The target is an ArsR family transcriptional regulator from Rhizobium.

Target sequence: MPDQATVDRFRVHDAAHYLRNMSHQTRLRIVCVLAGGERSVGELQDALDMPQAAVSQQLAKLRSGGIVTERRTGRQVYYRVIHSETIDLLQMLSGMFPAGDRGRS

Starting nanobody sequence: QVQLVESGGALVQPGGSLRLSCAASGFTFNFGVVRWYRQAPGKEREWVAGMVDFIDLTSYEDSVKGRFTISRDDARNTVYLQMNSLKPEDTAVYYCNVFKGREYWGQGTQVTVSS

Co-folded model of the target and the binder:
């Protein structure tokens, strides 16, 4: 049997939960937008061309997955990425699956 | 280590323009994610603009859309914020924020727009 300490050098169950909540086209797009800075639901609606209810539903899943959290600033509620390392993950994914007008990064 | 040096802040009349620079030192790599923030006296710091380089995404806070443009010069390892049609409410200290493996902040540059 493999050494349990080697297999469990990080919290694998929590990481799997995190990845499950990232694994959706719309949620990846939301996180990519939030990598550039905090956004309100209205700003995310505009960036993604989506209805408020749809954006709010996906944000709820991202929050439940420990990917985003909210921050209040005056009259506004802004969402932000909890772990800055998520940005590194997105960068790696973009290098694996580049768009037509963008090479490996 | 990455160091960020902002420059270009000045006193300018309403309707004027300024270009802020954020130069990184210590390497020649492209920036990963670059953001501009600003903080007016007595107010909380607010996000102004962002560039997510690896997906070629730029975005702007509503009040600056059409007036501010974020851009990058890889040869100089520098990011710019071009600010046109400046208004008194744009008066603030402007901060460069970069994420590349970790988060870095500049010390800020003062922009003052007054008649």
């Amino acid at each position: 049997m493999p050494d349990q300490a080697t297999v469990d050098r990080f919290r694998v169950h929590d990481a799997a939960h995190y990845l499950r909540n990232m694994s959706h086209q719309t949620r990846l797009r939301i996180v990519c937008v939030l990598a550039g800075g905090e956004r309100s639901v209205g700003e995310l609606q505009d960036a993604l061309d989506m209805p408020q209810a749809a954006v709010s539903q996906q944000l709820a899943k991202l929050r439940s997955g420990g990917i985003v959290t909210e921050r209040r600033t005056g009259r506004q509620v802004y969402y932000r990425v909890i772990h800055s390392e998520t940005i590194d993950l997105l960068q790696m994914l973009s290098g694996m699956f580049p768009a037509g007008d963008r090479g490996r990064s | 280590q990455v160091q960020l040096v902002e420059s270009g802040g000045a006193l300018v009349q309403p309707g004027g323009s300024l270009r802020l620079s954020c130069a990184a030192s210590g390497f020649t790599f492209n920036f990963g994610v670059v953001r501009w923030y600003r903080q007016a006296p007595g107010k909380e710091r607010e996000w102004v603009a962002g560039m997510v380089d690896f997906i070629d995404l730029t975005s702007y806070e509503d009040s600056v859309k059409g007036r501010f443009t974020i851009s990058r010069d890889d040869a100089r390892n520098t990011v710019y914020l071009q600010m046109n049609s400046l208004k008194p409410e744009d008066t603030a200290v402007y901060y460069c924020n970069v994420f590349k493996g970790r988060e870095y902040w500049g010390q800020g540059t003062q922009v003052t727009v007054s008649s």

Nobody has measured binding here; every structure and outcome comes from a model that predicts structures.

We begin with Val33Ile, in the binder's CDR1, where the valine rests against the target's Ile87. Predicted binding is weaker. The model cannot place this design with confidence, so we have no new contacts to read, but there may be little room for an extra carbon. The starting sequence remains our best so far, the incumbent.

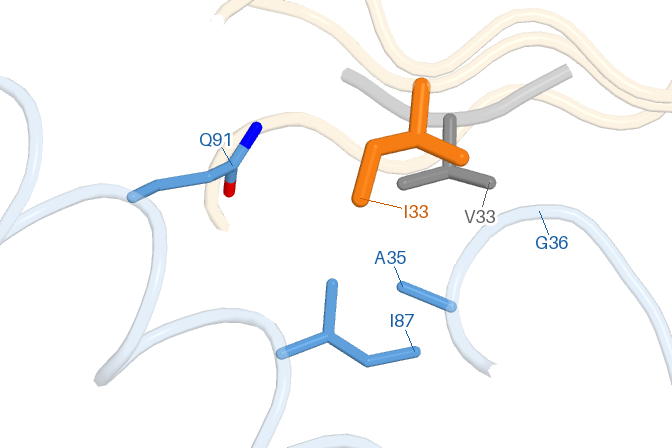
Val33Ile is shown near target Ala35, Gly36, Ile87 and Gln91, with the old side chain gray, the new one orange and the target's residues blue. The close-ups each come from a single predicted structure, whose polar contacts are dashed; the text follows the consensus of the predictions, so the two can differ.

Now to CDR2 and Phe54Ile. The phenylalanine lies along a target helix, touching Ile87, Leu90, Gln91 and Ser94. This design is expected to be a weaker binder, and no reliable complex emerges. Isoleucine is hydrophobic too, but a short, branched side chain probably cannot cover the surface that a flat ring does.

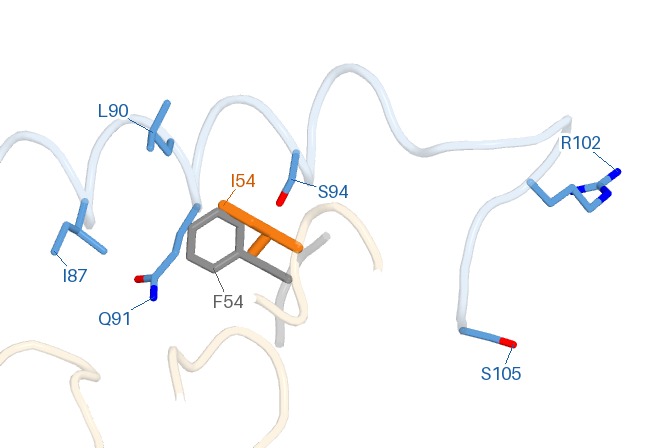
Phe54Ile appears beside target Ile87, Leu90, Gln91 and Ser94.

In the same loop, Val52Thr replaces a valine that sits against the target's Ala35. The modelled interaction gets weaker, and the binder's placement becomes uncertain. Threonine has nearly the shape of valine, which suggests a chemical cause: a hydroxyl pays to shed its water, and an alanine side chain offers no hydrogen bond in return.

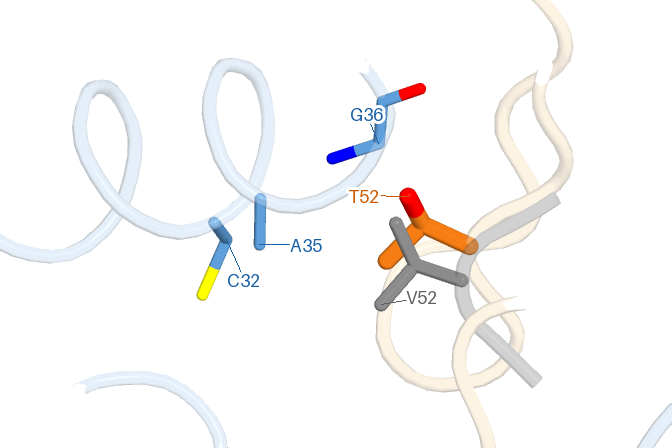
Val52Thr is drawn with target Cys32, Ala35 and Gly36.

Asp56Pro changes a CDR2 residue that only grazes the target's Arg102. By the model, this design is less likely to bind, and its position on the target is unresolved. So faint a contact hardly explains that. Proline restricts the backbone and lacks an amide hydrogen, so it may distort the loop.

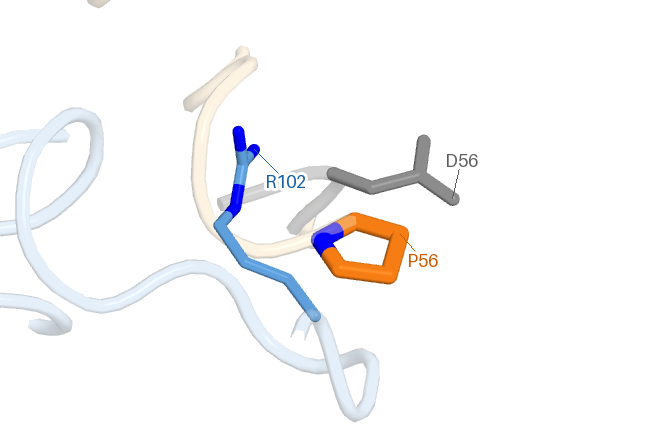
Asp56Pro is shown with target Arg102.

Next is Gly50Arg, at the base of CDR2, where the glycine just brushes the target's Gly36. Predicted binding is much weaker, with no dependable arrangement of the two proteins. A glycine facing a glycine lets two backbones come close, and a long, charged side chain would plausibly push them apart.

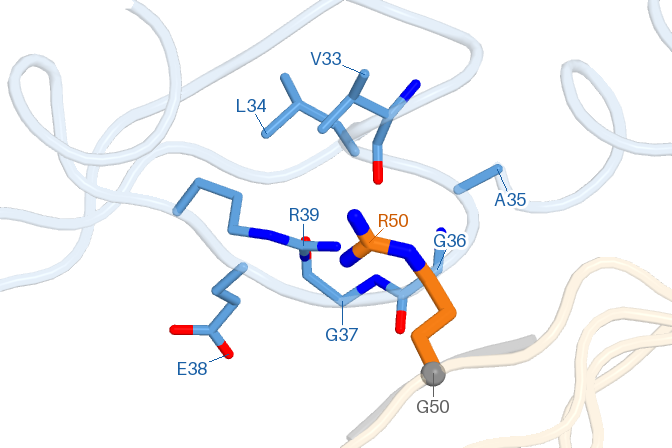
Gly50Arg is laid onto the earlier design's pose, beside target residues Val33 through Arg39.

Back in CDR1, Val33Asn puts an amide where the binder's valine meets target Ile87. We get a design that is expected to bind more weakly and that the model cannot seat firmly. Both a larger hydrophobic residue and a polar one have now lost ground here, so the site seems to select for size and for nonpolar character.

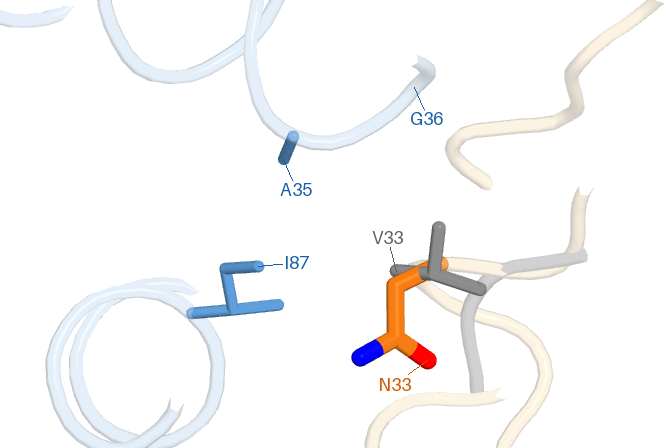
Val33Asn appears with target Ala35, Gly36 and Ile87.

Asp53Gln removes a charge from a CDR2 position with no lasting contact to the target. Predicted binding is essentially unchanged. The glutamine finds no regular partner either. Elsewhere, the binder's framework Glu44 gains a salt bridge to target Arg71, without evident benefit, and we keep the incumbent.

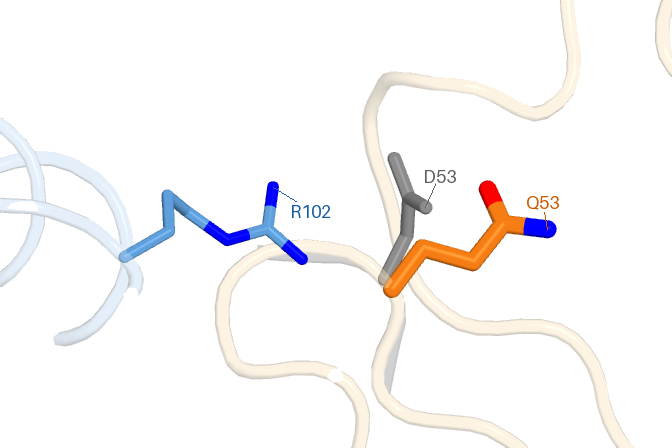
Asp53Gln is drawn with target Arg102.

Consider Arg35Met, in CDR1. The binder's arginine donates a hydrogen bond to the backbone of target Ala35 and leans on target Gly36. The modelled interaction weakens, and the complex is too uncertain to inspect. Methionine keeps much of the length but has neither the charge nor a side-chain donor, so losing that polar grip is a reasonable explanation.

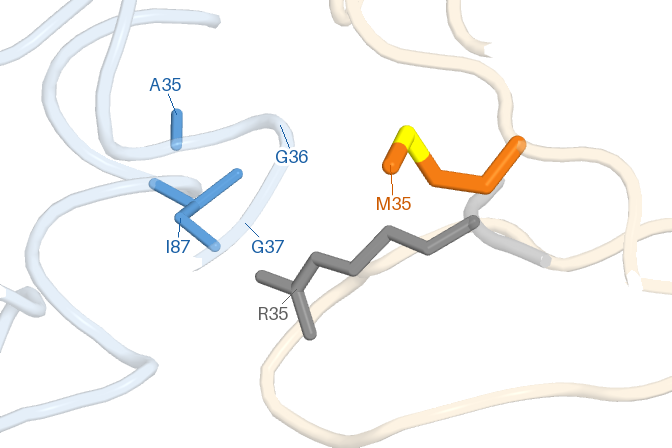
Arg35Met is shown near target Ala35, Gly36, Gly37 and Ile87.

Phe54Tyr adds a hydroxyl to the CDR2 ring that touches target Ile87, Leu90, Gln91 and Ser94. The model finds this design less likely to bind and gives it no settled position. Taken with the isoleucine result, this suggests that the site prefers a ring with a nonpolar tip; the hydroxyl may be crowded, or buried without a partner.

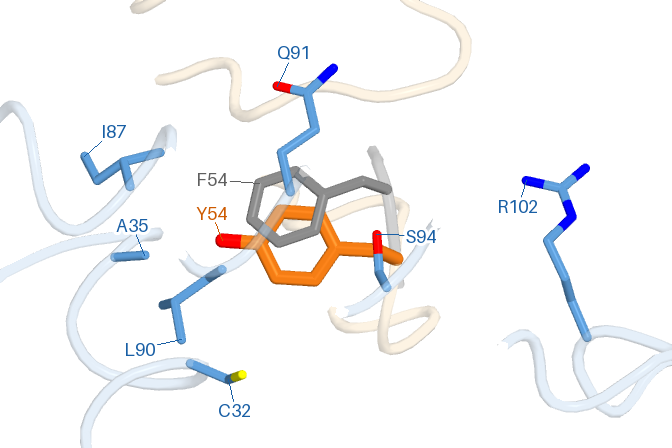
Phe54Tyr appears among target Cys32, Ile87, Leu90, Gln91 and Ser94.

Leu57Tyr changes a CDR2 leucine that contacts the target's Val33. Predicted binding is much stronger. The tyrosine keeps that contact and also reaches target Ala47, so the larger ring probably helps by spanning two helical parts of the surface.

Its neighbours adjust as well. Binder Phe54 trades target Ile87 for Cys32, and binder Ile55 picks up target Val33. Binder Ser59 now rests against target Arg39 instead of hydrogen bonding to it, and binder Asp62 is no longer near the like charge of target Asp46. These shifts may contribute too. The Leu57Tyr design becomes the incumbent.

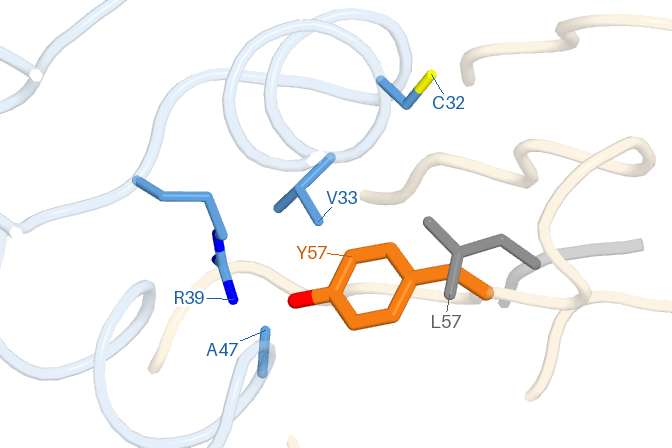
Leu57Tyr is drawn with target Cys32, Val33, Arg39 and Ala47.

On that background comes Gly50Leu, at the CDR2 glycine that skims target Gly36. This is expected to be a far weaker binder, and the model offers no trustworthy complex. Leucine is uncharged and still fares badly, as arginine did, which points to bulk as the shared problem.

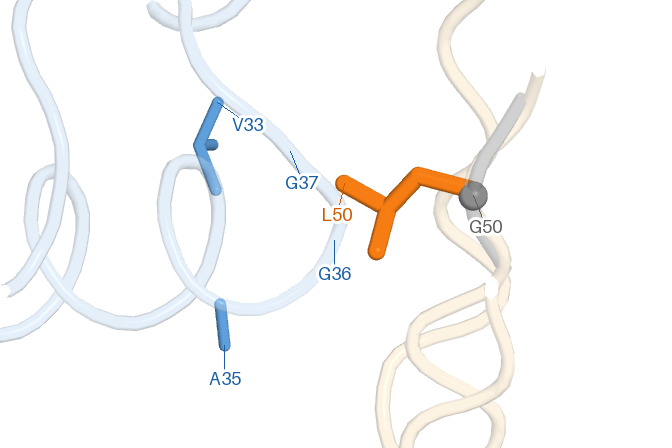
Gly50Leu is laid onto the earlier design's pose, near target Val33, Ala35, Gly36 and Gly37.

Gly50Arg now returns with Tyr57 present, replacing the same glycine opposite target Gly36. The modelled interaction gets much weaker, again without a clear placement. The gain at binder position 57 apparently does nothing to make room at position 50.

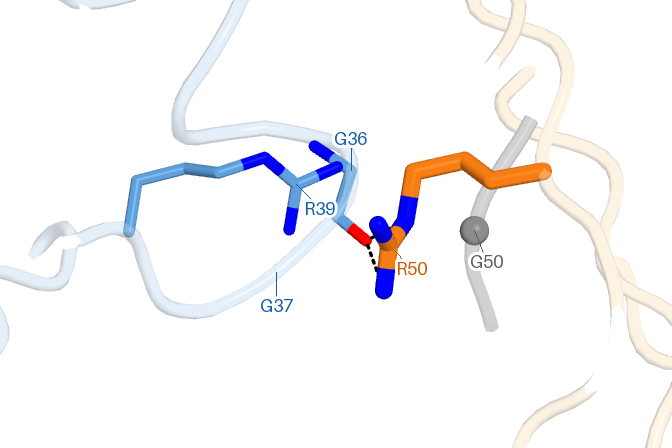
Gly50Arg is shown with target Gly36, Gly37 and Arg39.

Val52Thr is also repeated on this incumbent, where the CDR2 valine still meets target Ala35. By the model, the design is far less likely to bind, and its geometry is uncertain. A loss on both backgrounds supports the idea that this small contact needs to stay nonpolar.

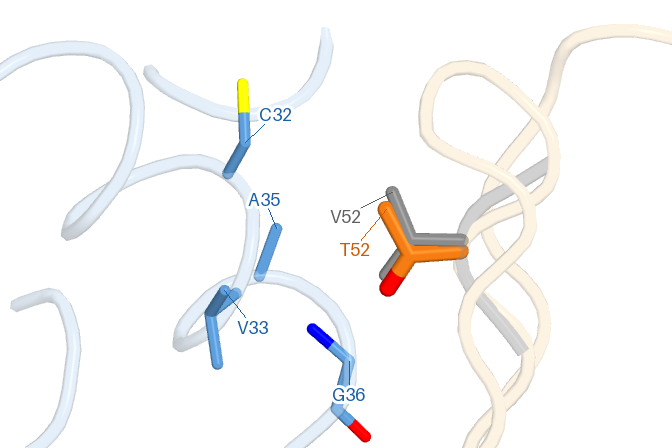
Val52Thr appears beside target Cys32, Val33, Ala35 and Gly36.

Asn30Gly removes a CDR1 side chain that makes only glancing contact with target Gln91. Predicted binding is stronger. The glycine has no persistent contact with the target, so the contacts do not explain the gain. Perhaps its backbone freedom lets the loop settle more comfortably. We carry Asn30Gly forward, and the incumbent is now Asn30Gly/Leu57Tyr.

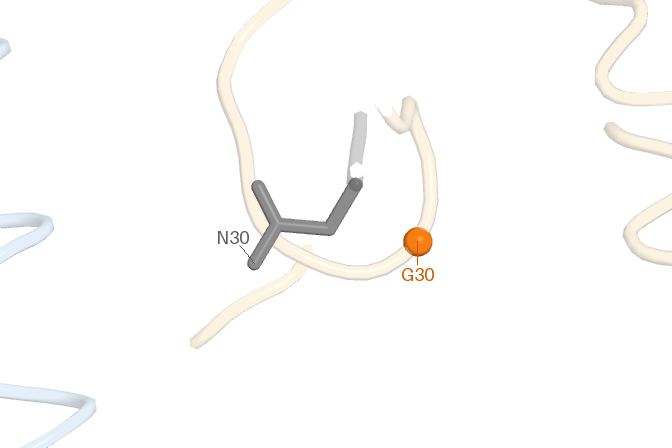
Asn30Gly is shown with the old binder laid onto the new pose and no target residue close enough to draw.

Next door, Phe31Ile changes a CDR1 residue whose backbone hydrogen bonds to target Gln91. The modelled interaction stays about the same. The isoleucine only lightly touches target Gln91 and Ser94, and the hydrogen bond is no longer seen, so neither that bond nor the ring seems essential. The incumbent keeps its phenylalanine.

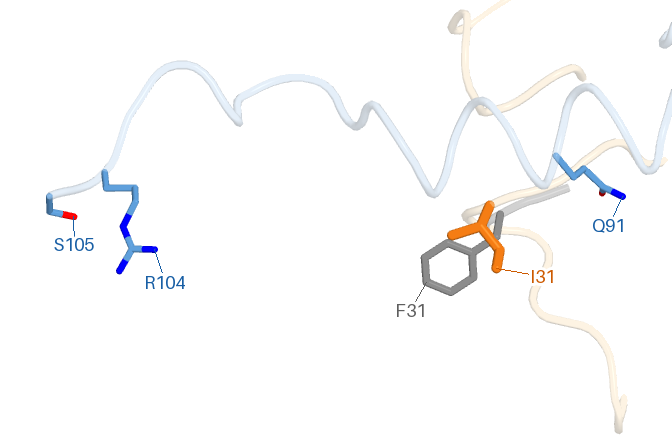
Phe31Ile is drawn with target Gln91, Arg104 and Ser105.

We revisit Val33Ile, with the binder's CDR1 valine now touching both Ala35 and Ile87 of the target. The design is expected to be a much weaker binder, and the model cannot position it reliably. Valine probably already fills the space between those residues, leaving no allowance for a longer branch.

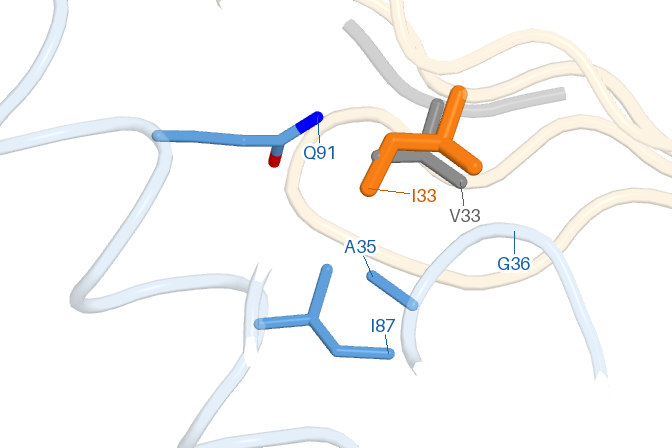
Val33Ile appears with target Ala35, Gly36, Ile87 and Gln91.

Over in CDR3, Phe99Asn replaces a ring that lies against target Ser84, Glu85 and Asp88. This design is more likely to bind, by the model. The asparagine hydrogen bonds to both the backbone and the side chain of target Ser84, and nestles against that serine and Ile87. The binder also gains a backbone hydrogen bond from Lys100 to target Asp88, and a contact between Glu103 and target Ser84. A small amide likely suits this polar, acidic patch better than a bulky hydrophobic ring, and the substitution is kept.

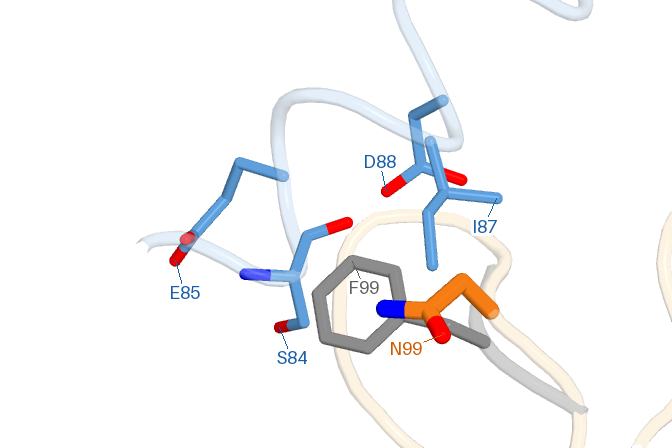
Phe99Asn is shown beside target Ser84, Glu85, Ile87 and Asp88.

That makes Asn30Gly/Leu57Tyr/Phe99Asn the best design overall, with a confidently modelled interface and much stronger predicted binding than the start.

Final sequence: QVQLVESGGALVQPGGSLRLSCAASGFTFGFGVVRWYRQAPGKEREWVAGMVDFIDYTSYEDSVKGRFTISRDDARNTVYLQMNSLKPEDTAVYYCNVNKGREYWGQGTQVTVSS

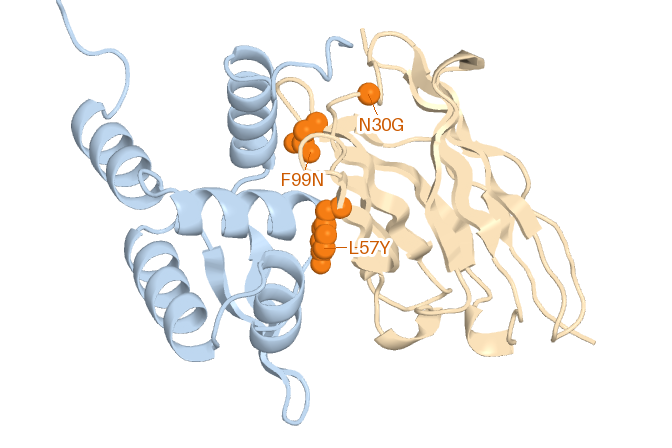
The whole final complex has the target in pale blue, the binder in pale orange and the side chains that differ from the start as orange spheres.

So what does this target want from a binder? The predictions favor a largely hydrophobic CDR2 laid across its helices. Binder Phe54 meets target Cys32, Leu90, Gln91 and Ser94, and does better than isoleucine or tyrosine. Binder Ile55 covers target Cys32 and Val33, while a tyrosine at binder position 57 extends the contact to target Arg39 and Ala47. Small, nonpolar valines suit binder positions 33 and 52, around target Ala35.

Around that core, the predictions favor polar partners: asparagine at binder position 99 for target Ser84, with the adjoining CDR3 backbone bonding to target Asp88, and arginine over methionine at binder position 35, although its hydrogen bond is absent from the final complex. The binder's framework Trp47, never varied, holds the target loop at Gly36 and Gly37. Glycine is preferred to asparagine at binder position 30, for reasons the contacts leave open.

What the predictions disfavor in the binder is bulk at position 50, a longer branch at 33, polar groups at 33, 52 or the tip of 54, and proline at 56.